# Mutations in a minibinder against the hydrogenase maturation protease of Ammonifex

Target sequence: MERKARVVVLGCGHPYGGDDAVGLEVVRRLREEGLPPGVEAVECSTAGLGILDFLYGAEKAILVDAMVADLPPGSVLRLTEADLPKGARRLSAHDVTVREALAWGREVGVPMPEELIVIGIVGRQMGLWQETLSPEVEEAVPRAVALARREIERFLQNES

Starting binder sequence: MSKELKKIIDKLKDMIDKGDEEGISEILKLLRDFYKENDSDALKFAISLVEAGSPITKFFAYKILLKYEKKNR

All structures and effects on binding described here are computed, and none has been tested by experiment.

## A52→V + I56→V

In the starting binder, A52 of helix 3 only grazes target L49, while I56 of helix 4 lies against target D53 and Y56. The double mutant is superior by the score and becomes the incumbent, the design on which further mutations are made. Binder V52 now rests on target L49, and V56 adds target L52 to the old contacts. Both valines plausibly improve the fit against these leucines, though their contributions cannot be separated.

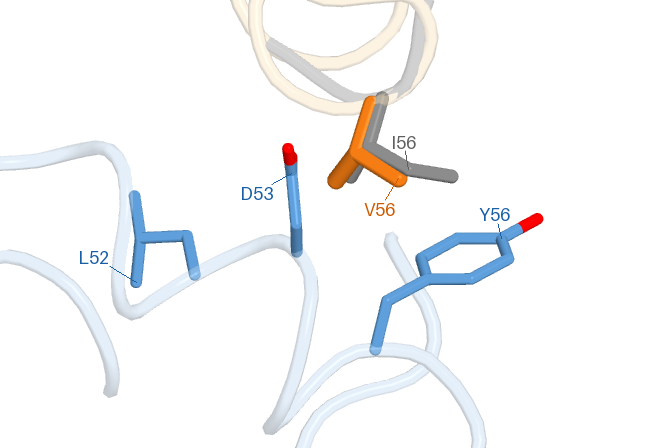
I56→V beside target L52, D53 and Y56, with the old side chain in gray, the new one in orange and target residues in blue. Each close-up shows one of several predicted models, with close polar atoms joined by dashes; only those that persist from model to model count as bonds in the text.

## V56→R + I64→F

Both mutations fall in binder helix 4, where V56 contacts target L52, D53 and Y56, and I64 contacts target V108. Predicted affinity decreases sharply, and the incumbent stands. No reliable pose emerges. A long, charged arginine may be unable to replace a compact valine, or phenylalanine may crowd V108.

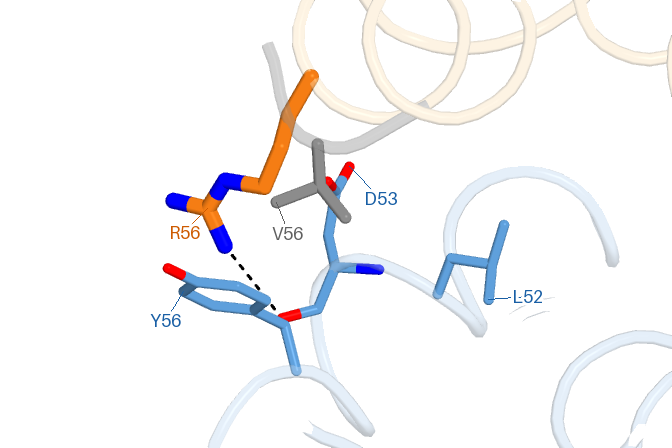
V56→R with target L52, D53 and Y56.

## F45→S + V56→H

Binder F45, in helix 3, covers target L49, A101 and W104, and V56 sits on target L52, D53 and Y56. The pair is predicted to be very harmful and is discarded. The binder has no dependable placement, perhaps because serine leaves a hydrophobic patch uncovered while histidine brings a polar ring into a snug site.

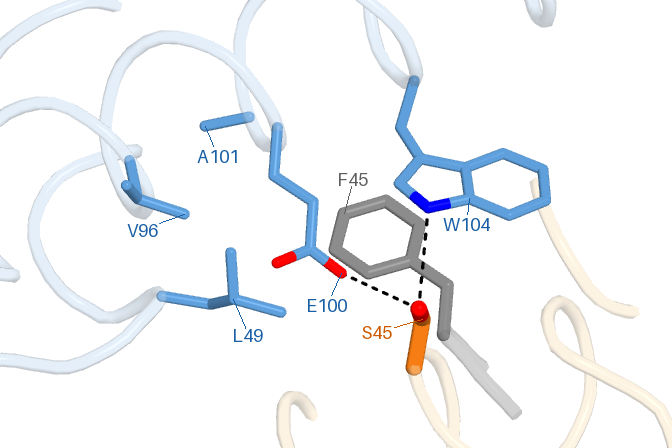
F45→S with target L49, V96, E100, A101 and W104.

## F45→M

Here the binder ring lying on target L49, A101 and W104 is replaced alone. The mutation is predicted to improve binding, and the incumbent now carries it. M45 keeps those partners and also reaches target V96 and E100. Binder K44 gains target D95 and V96, and binder S48 gains V96, although binder F60 loses target V108. A flexible hydrophobic chain seems to let helix 3 settle more closely than a rigid ring does.

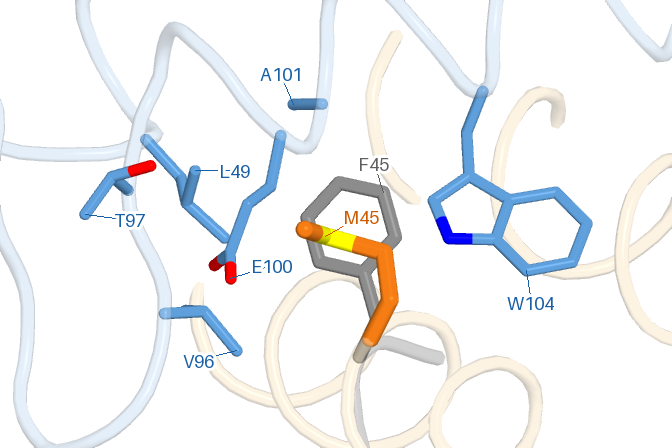
F45→M with target L49, V96, T97, E100, A101 and W104.

## E22→D

Binder E22 lies in a loop and has no lasting contact with the target. Shortening it is predicted to be harmless but brings no clear gain, so the incumbent is unchanged. D22 likewise stays clear of the target and preserves the charge, which probably explains the indifference.

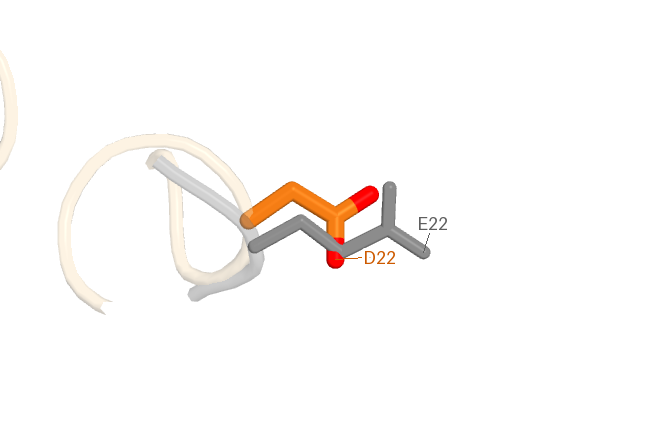
E22→D, with no target residue near enough to be drawn.

## D41→P + S48→F

In binder helix 3, D41 brushes target W104 and S48 rests on target V96. This design is far inferior by the score and is set aside. P41 still only brushes W104, while F48 gives up V96 for a glancing contact with target L49. Binder K44 loses target D95, and a new hydrogen bond from binder K67 to the backbone of target E107 does not compensate. The ring may be too large for its site, or proline may disturb the helix.

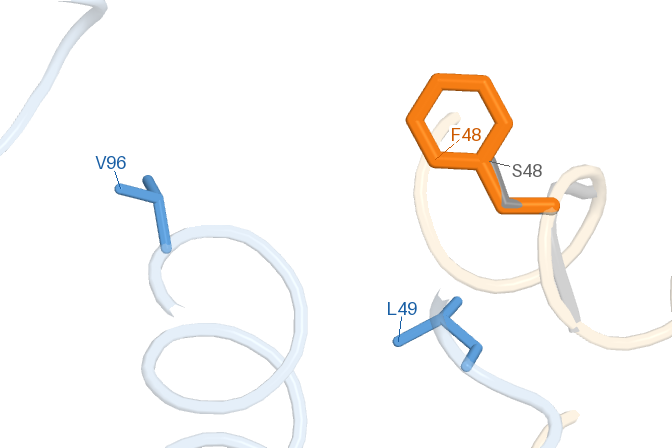
S48→F with target L49 and V96.

## T57→V

Binder T57, in helix 4, contacts target L52. Although valine has nearly the same shape, the mutation is expected to hurt greatly, and threonine stays. V57 touches target D53 instead, while binder K44 and S48 lose target D95 and V96, respectively. The threonine hydroxyl may help position the two helices, but the contacts do not establish this.

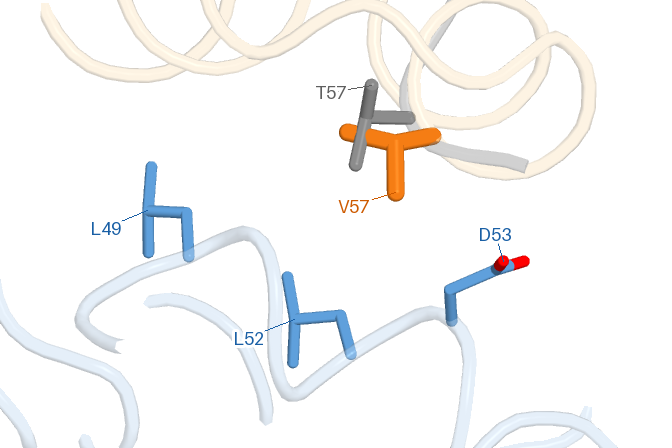
T57→V with target L49, L52 and D53.

## E51→V + F60→L

Binder E51, in helix 3, makes no persistent target contact, whereas F60, in helix 4, spreads over target L52, A101, W104, G105, V110 and M112. Predicted affinity increases, and both mutations enter the incumbent. V51 remains off the interface. L60 retains only A101 and V110, and binder V56 regains contact with target L52. The smaller leucine may let the surfaces sit together more comfortably, but an indirect effect of V51 cannot be excluded.

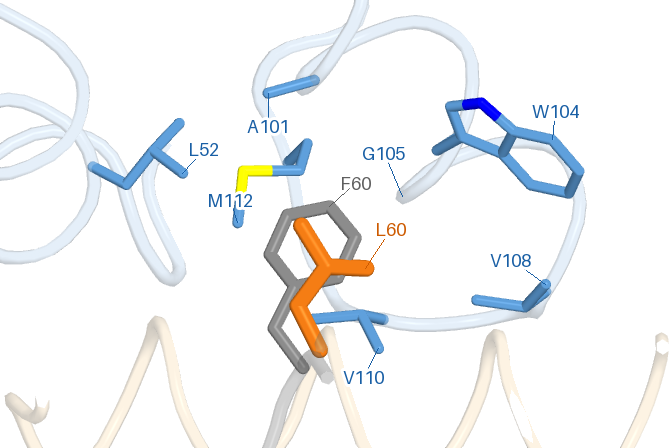
F60→L with target L52, A101, W104, G105, V108, V110 and M112.

## S48→H + K63→E

Binder S48 touches target V96, and K63, in helix 4, lies across target V108 and V110. Together the mutations are predicted to impair binding severely, and neither is kept. The binder shifts, leaving H48 in marginal contact with target L49 and H94, and E63 on V108 alone. Bulk at position 48 may again be at fault, or glutamate may be unwelcome near target E107.

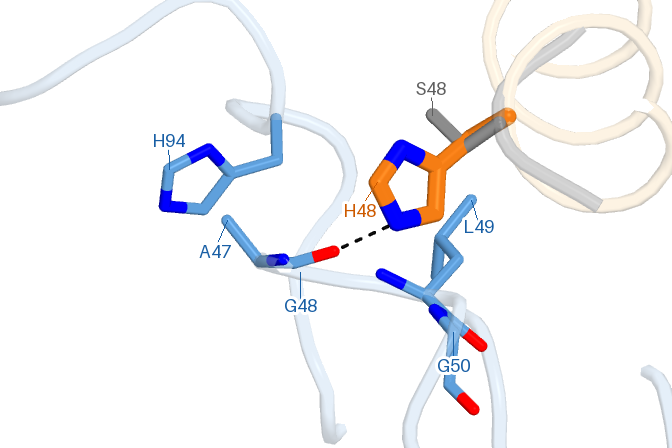
S48→H with target A47, G48, L49, G50 and H94, the old binder superimposed on the new pose.

## L49→I + S54→A

Binder L49, in helix 3, meets the target's own L49, and binder S54, in the following loop, hydrogen-bonds to target D53. The incumbent is far superior by the score and remains in place. The variant cannot be positioned with confidence. Alanine cannot supply the hydroxyl for that bond, and isoleucine branches closer to the backbone, so either could be responsible.

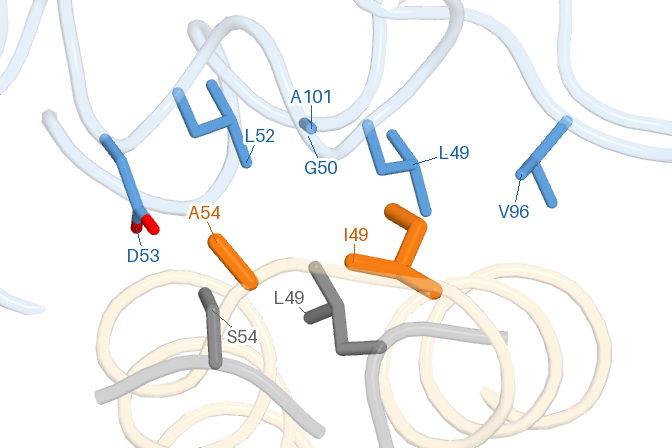
L49→I + S54→A, superimposed on the earlier pose, with target L49, G50, L52, D53, V96 and A101.

## K44→N + L60→K

Binder K44, in helix 3, leans on target V96, and L60 contacts target A101 and V110. A large loss of affinity is predicted, and the design is dropped. Its pose is uncertain. Placing a charge against a hydrophobic surface at position 60 is a likely cost, though the shorter N44 may also lose V96.

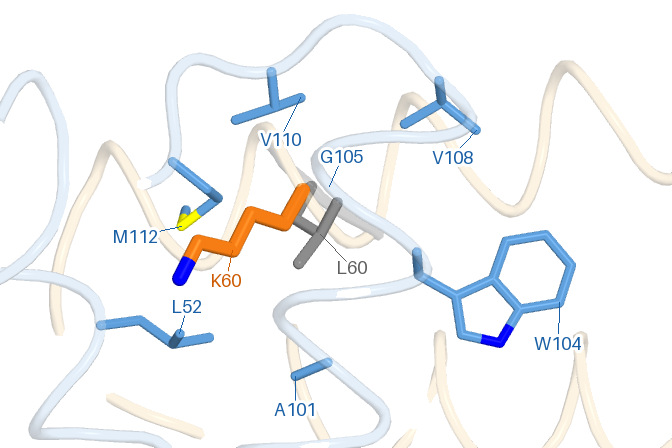
L60→K, superimposed on the earlier pose, with target L52, A101, W104, G105, V108, V110 and M112.

## L60→F + I64→V

This design restores phenylalanine where binder L60 meets target A101 and V110, and trims binder I64, which now rests on target W104. The combination is expected to hurt badly and is not adopted. No credible complex is obtained. Since earlier designs accommodate F60, the trouble may lie in weaker coverage of W104 by valine, or in how the ring combines with V51 and V64.

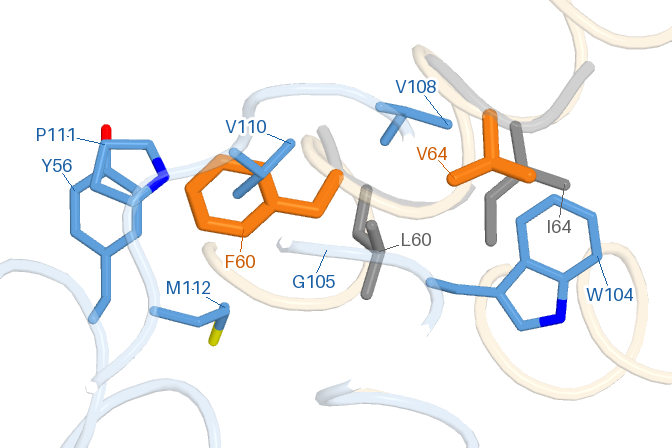
L60→F + I64→V, superimposed on the earlier pose, with target Y56, W104, G105, V108, V110, P111 and M112.

## M45→F

Binder M45, which contacts target V96, E100, A101 and W104, reverts to its starting identity. Predicted affinity decreases, so methionine is retained. F45 trades V96 for target L49, and binder S48 also loses V96. Binder P55 and V56 pick up target M1, and binder L60 picks up W104, without making good the loss. Methionine is thus favored in both backgrounds, possibly because it seats helix 3 against V96.

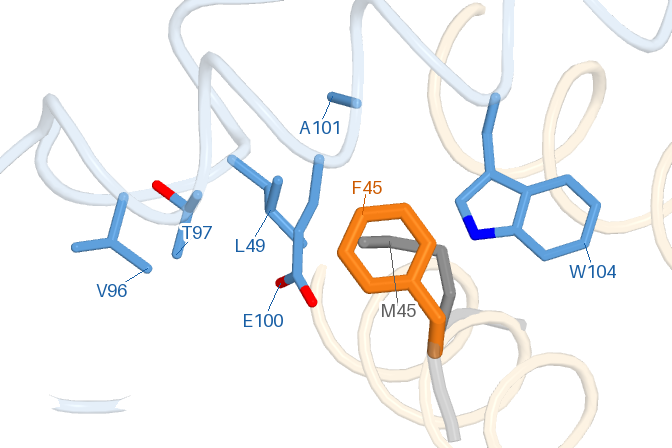
M45→F with target L49, V96, T97, E100, A101 and W104.

## L60→Y

Tyrosine alone replaces the binder leucine that lies on target A101 and V110. The mutation is predicted to be strongly harmful, and L60 stays. The model offers no trustworthy pose. A site that once accepted phenylalanine may lack room for the added hydroxyl, or a polar partner for it.

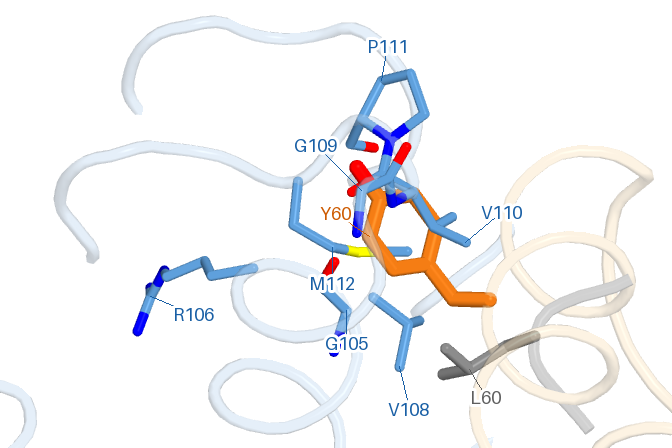
L60→Y, superimposed on the earlier pose, with target G105, R106, V108, G109, V110, P111 and M112.

## A42→F + V56→N

Binder A42, in helix 3, sits against target W104. Binder V56 contacts target L52, D53 and Y56, and its backbone hydrogen-bonds to D53. The design is much inferior by the score and is abandoned. With the pose unresolved, the cause is open: phenylalanine may collide with W104, or asparagine may be too polar to replace valine.

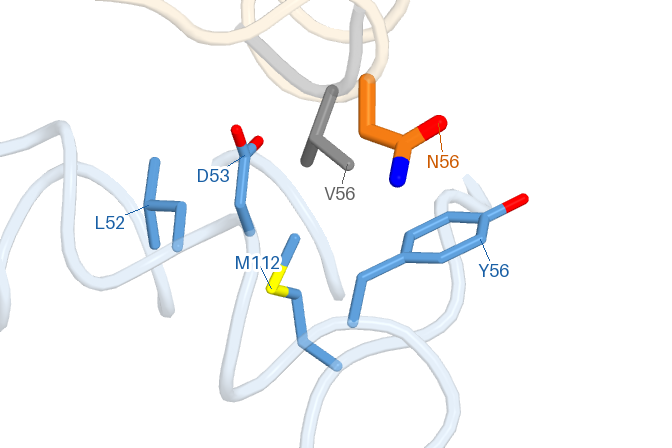
V56→N, superimposed on the earlier pose, with target L52, D53, Y56 and M112.

## K44→F

Binder K44 contacts target V96 at the edge of the interface. An aromatic replacement is predicted to impair binding, and lysine is kept. F44 preserves the V96 contact and adds target R90 and S92, so lost contacts do not explain the result. This exposed loop, which includes the acidic target D95, may simply suit a flexible, charged side chain better.

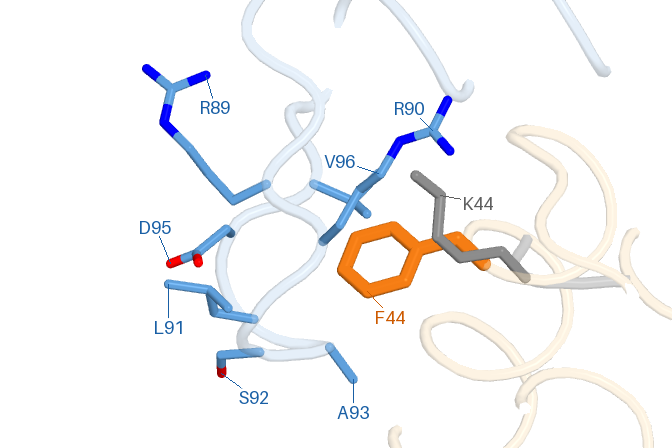
K44→F with target R89, R90, L91, S92, A93, D95 and V96.

## K44→R + L49→F

In binder helix 3, K44 rests on target V96 and L49 on target L49. Enlarging both is expected to hurt, and the incumbent holds. R44 exchanges V96 for a salt bridge with target E100, while F49 extends from target L49 to L52 and A101. These additions do not account for the decline, which may reflect the loss of V96 or crowding by the ring.

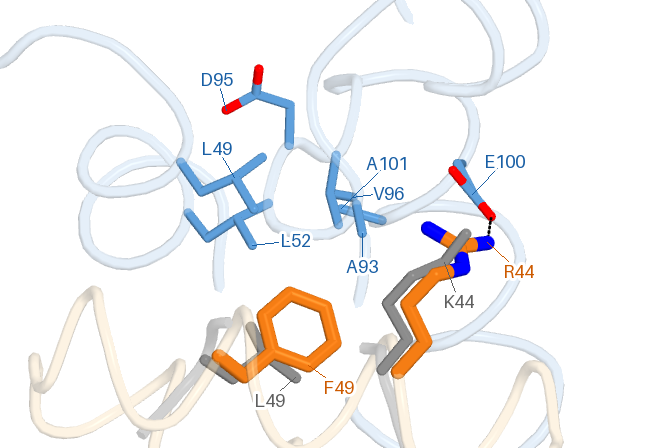
K44→R + L49→F with target L49, L52, A93, D95, V96, E100 and A101.

## M45→F + K63→Y

Aromatic rings replace binder M45, which covers target V96, E100, A101 and W104, and binder K63, which spans target V108 and V110. Predicted affinity falls steeply, and the pair is rejected. No convincing pose is found. Because M45→F alone is less damaging, tyrosine probably adds a penalty, perhaps by fitting the target valines less well than a pliable lysine.

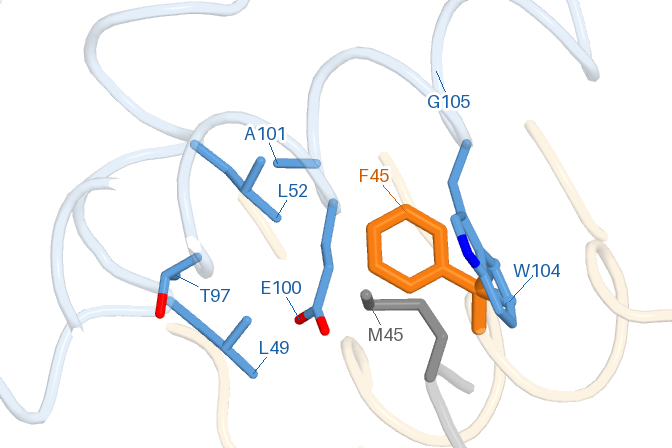
M45→F with target L49, L52, T97, E100, A101, W104 and G105.

## M45→Q + K67→R

Binder M45 lies on target V96, E100, A101 and W104. Binder K67, in helix 4, contacts target E107 and V108 and forms a salt bridge with E107. The mutations are predicted to be very harmful, leaving the incumbent unchanged. Q45 keeps V96 and W104, hydrogen-bonding to the latter, but loses E100 and A101. R67 preserves the lysine's interactions and adds a hydrogen bond to the E107 backbone. Suspicion therefore falls on the polar glutamine, although it is not tested alone.

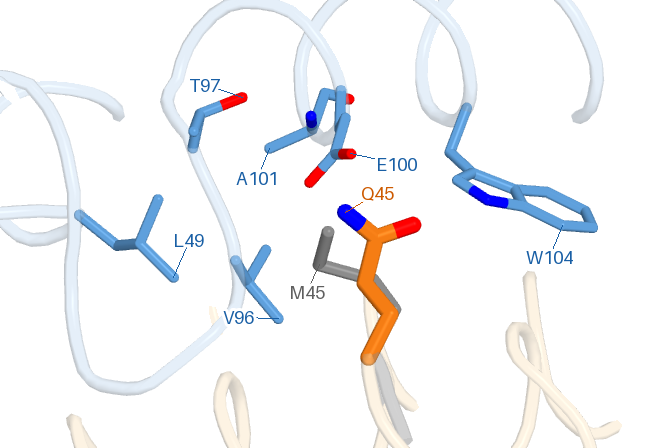
M45→Q with target L49, V96, T97, E100, A101 and W104.

## The resulting binder

The best design overall carries F45→M + E51→V + A52→V + I56→V + F60→L. It is far superior to the starting binder by the score, and its interface is modeled with confidence.

Final binder sequence: MSKELKKIIDKLKDMIDKGDEEGISEILKLLRDFYKENDSDALKMAISLVVVGSPVTKFLAYKILLKYEKKNR

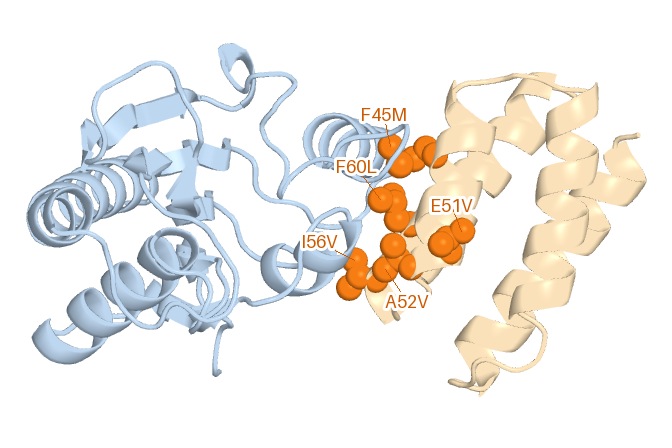
The whole final complex, with the target in pale blue, the binder in pale orange and side chains that differ from the start as orange spheres.

## What the target asks of a binder

The predictions favor moderately sized aliphatic side chains on binder helices 3 and 4, laid over the largely hydrophobic surface around target L49, L52, V96, A101, W104, V108 and V110. The clearest preference is for flexible methionine at binder position 45, against target V96, E100, A101 and W104. The best design also places leucine at 60 against target A101 and V110, valine at 56 against target L52, D53 and Y56, and leucine at 49 against target L49, though these choices rest mostly on paired mutations. Binder A42 and I64 flank target W104, and F59 covers target V110.

Around this core, the models favor keeping the binder's small hydroxyl-bearing residues: S48 on target V96, S54 bonded to target D53, and especially T57 on target L52, where even valine is costly. Lysines suit the rim, with binder K44 on target V96, K63 on target V108 and V110, and K67 paired with target E107.

The predictions argue against phenylalanine at binder positions 44 and 45 and tyrosine at 60. Less certainly, since the mutations come in pairs, they disfavor polar or charged side chains at 45, 56 and 60, and bulky rings at 42, 48, 49, 63 and 64. On this surface, a side chain that fits appears to be worth more than one that merely touches more of the target.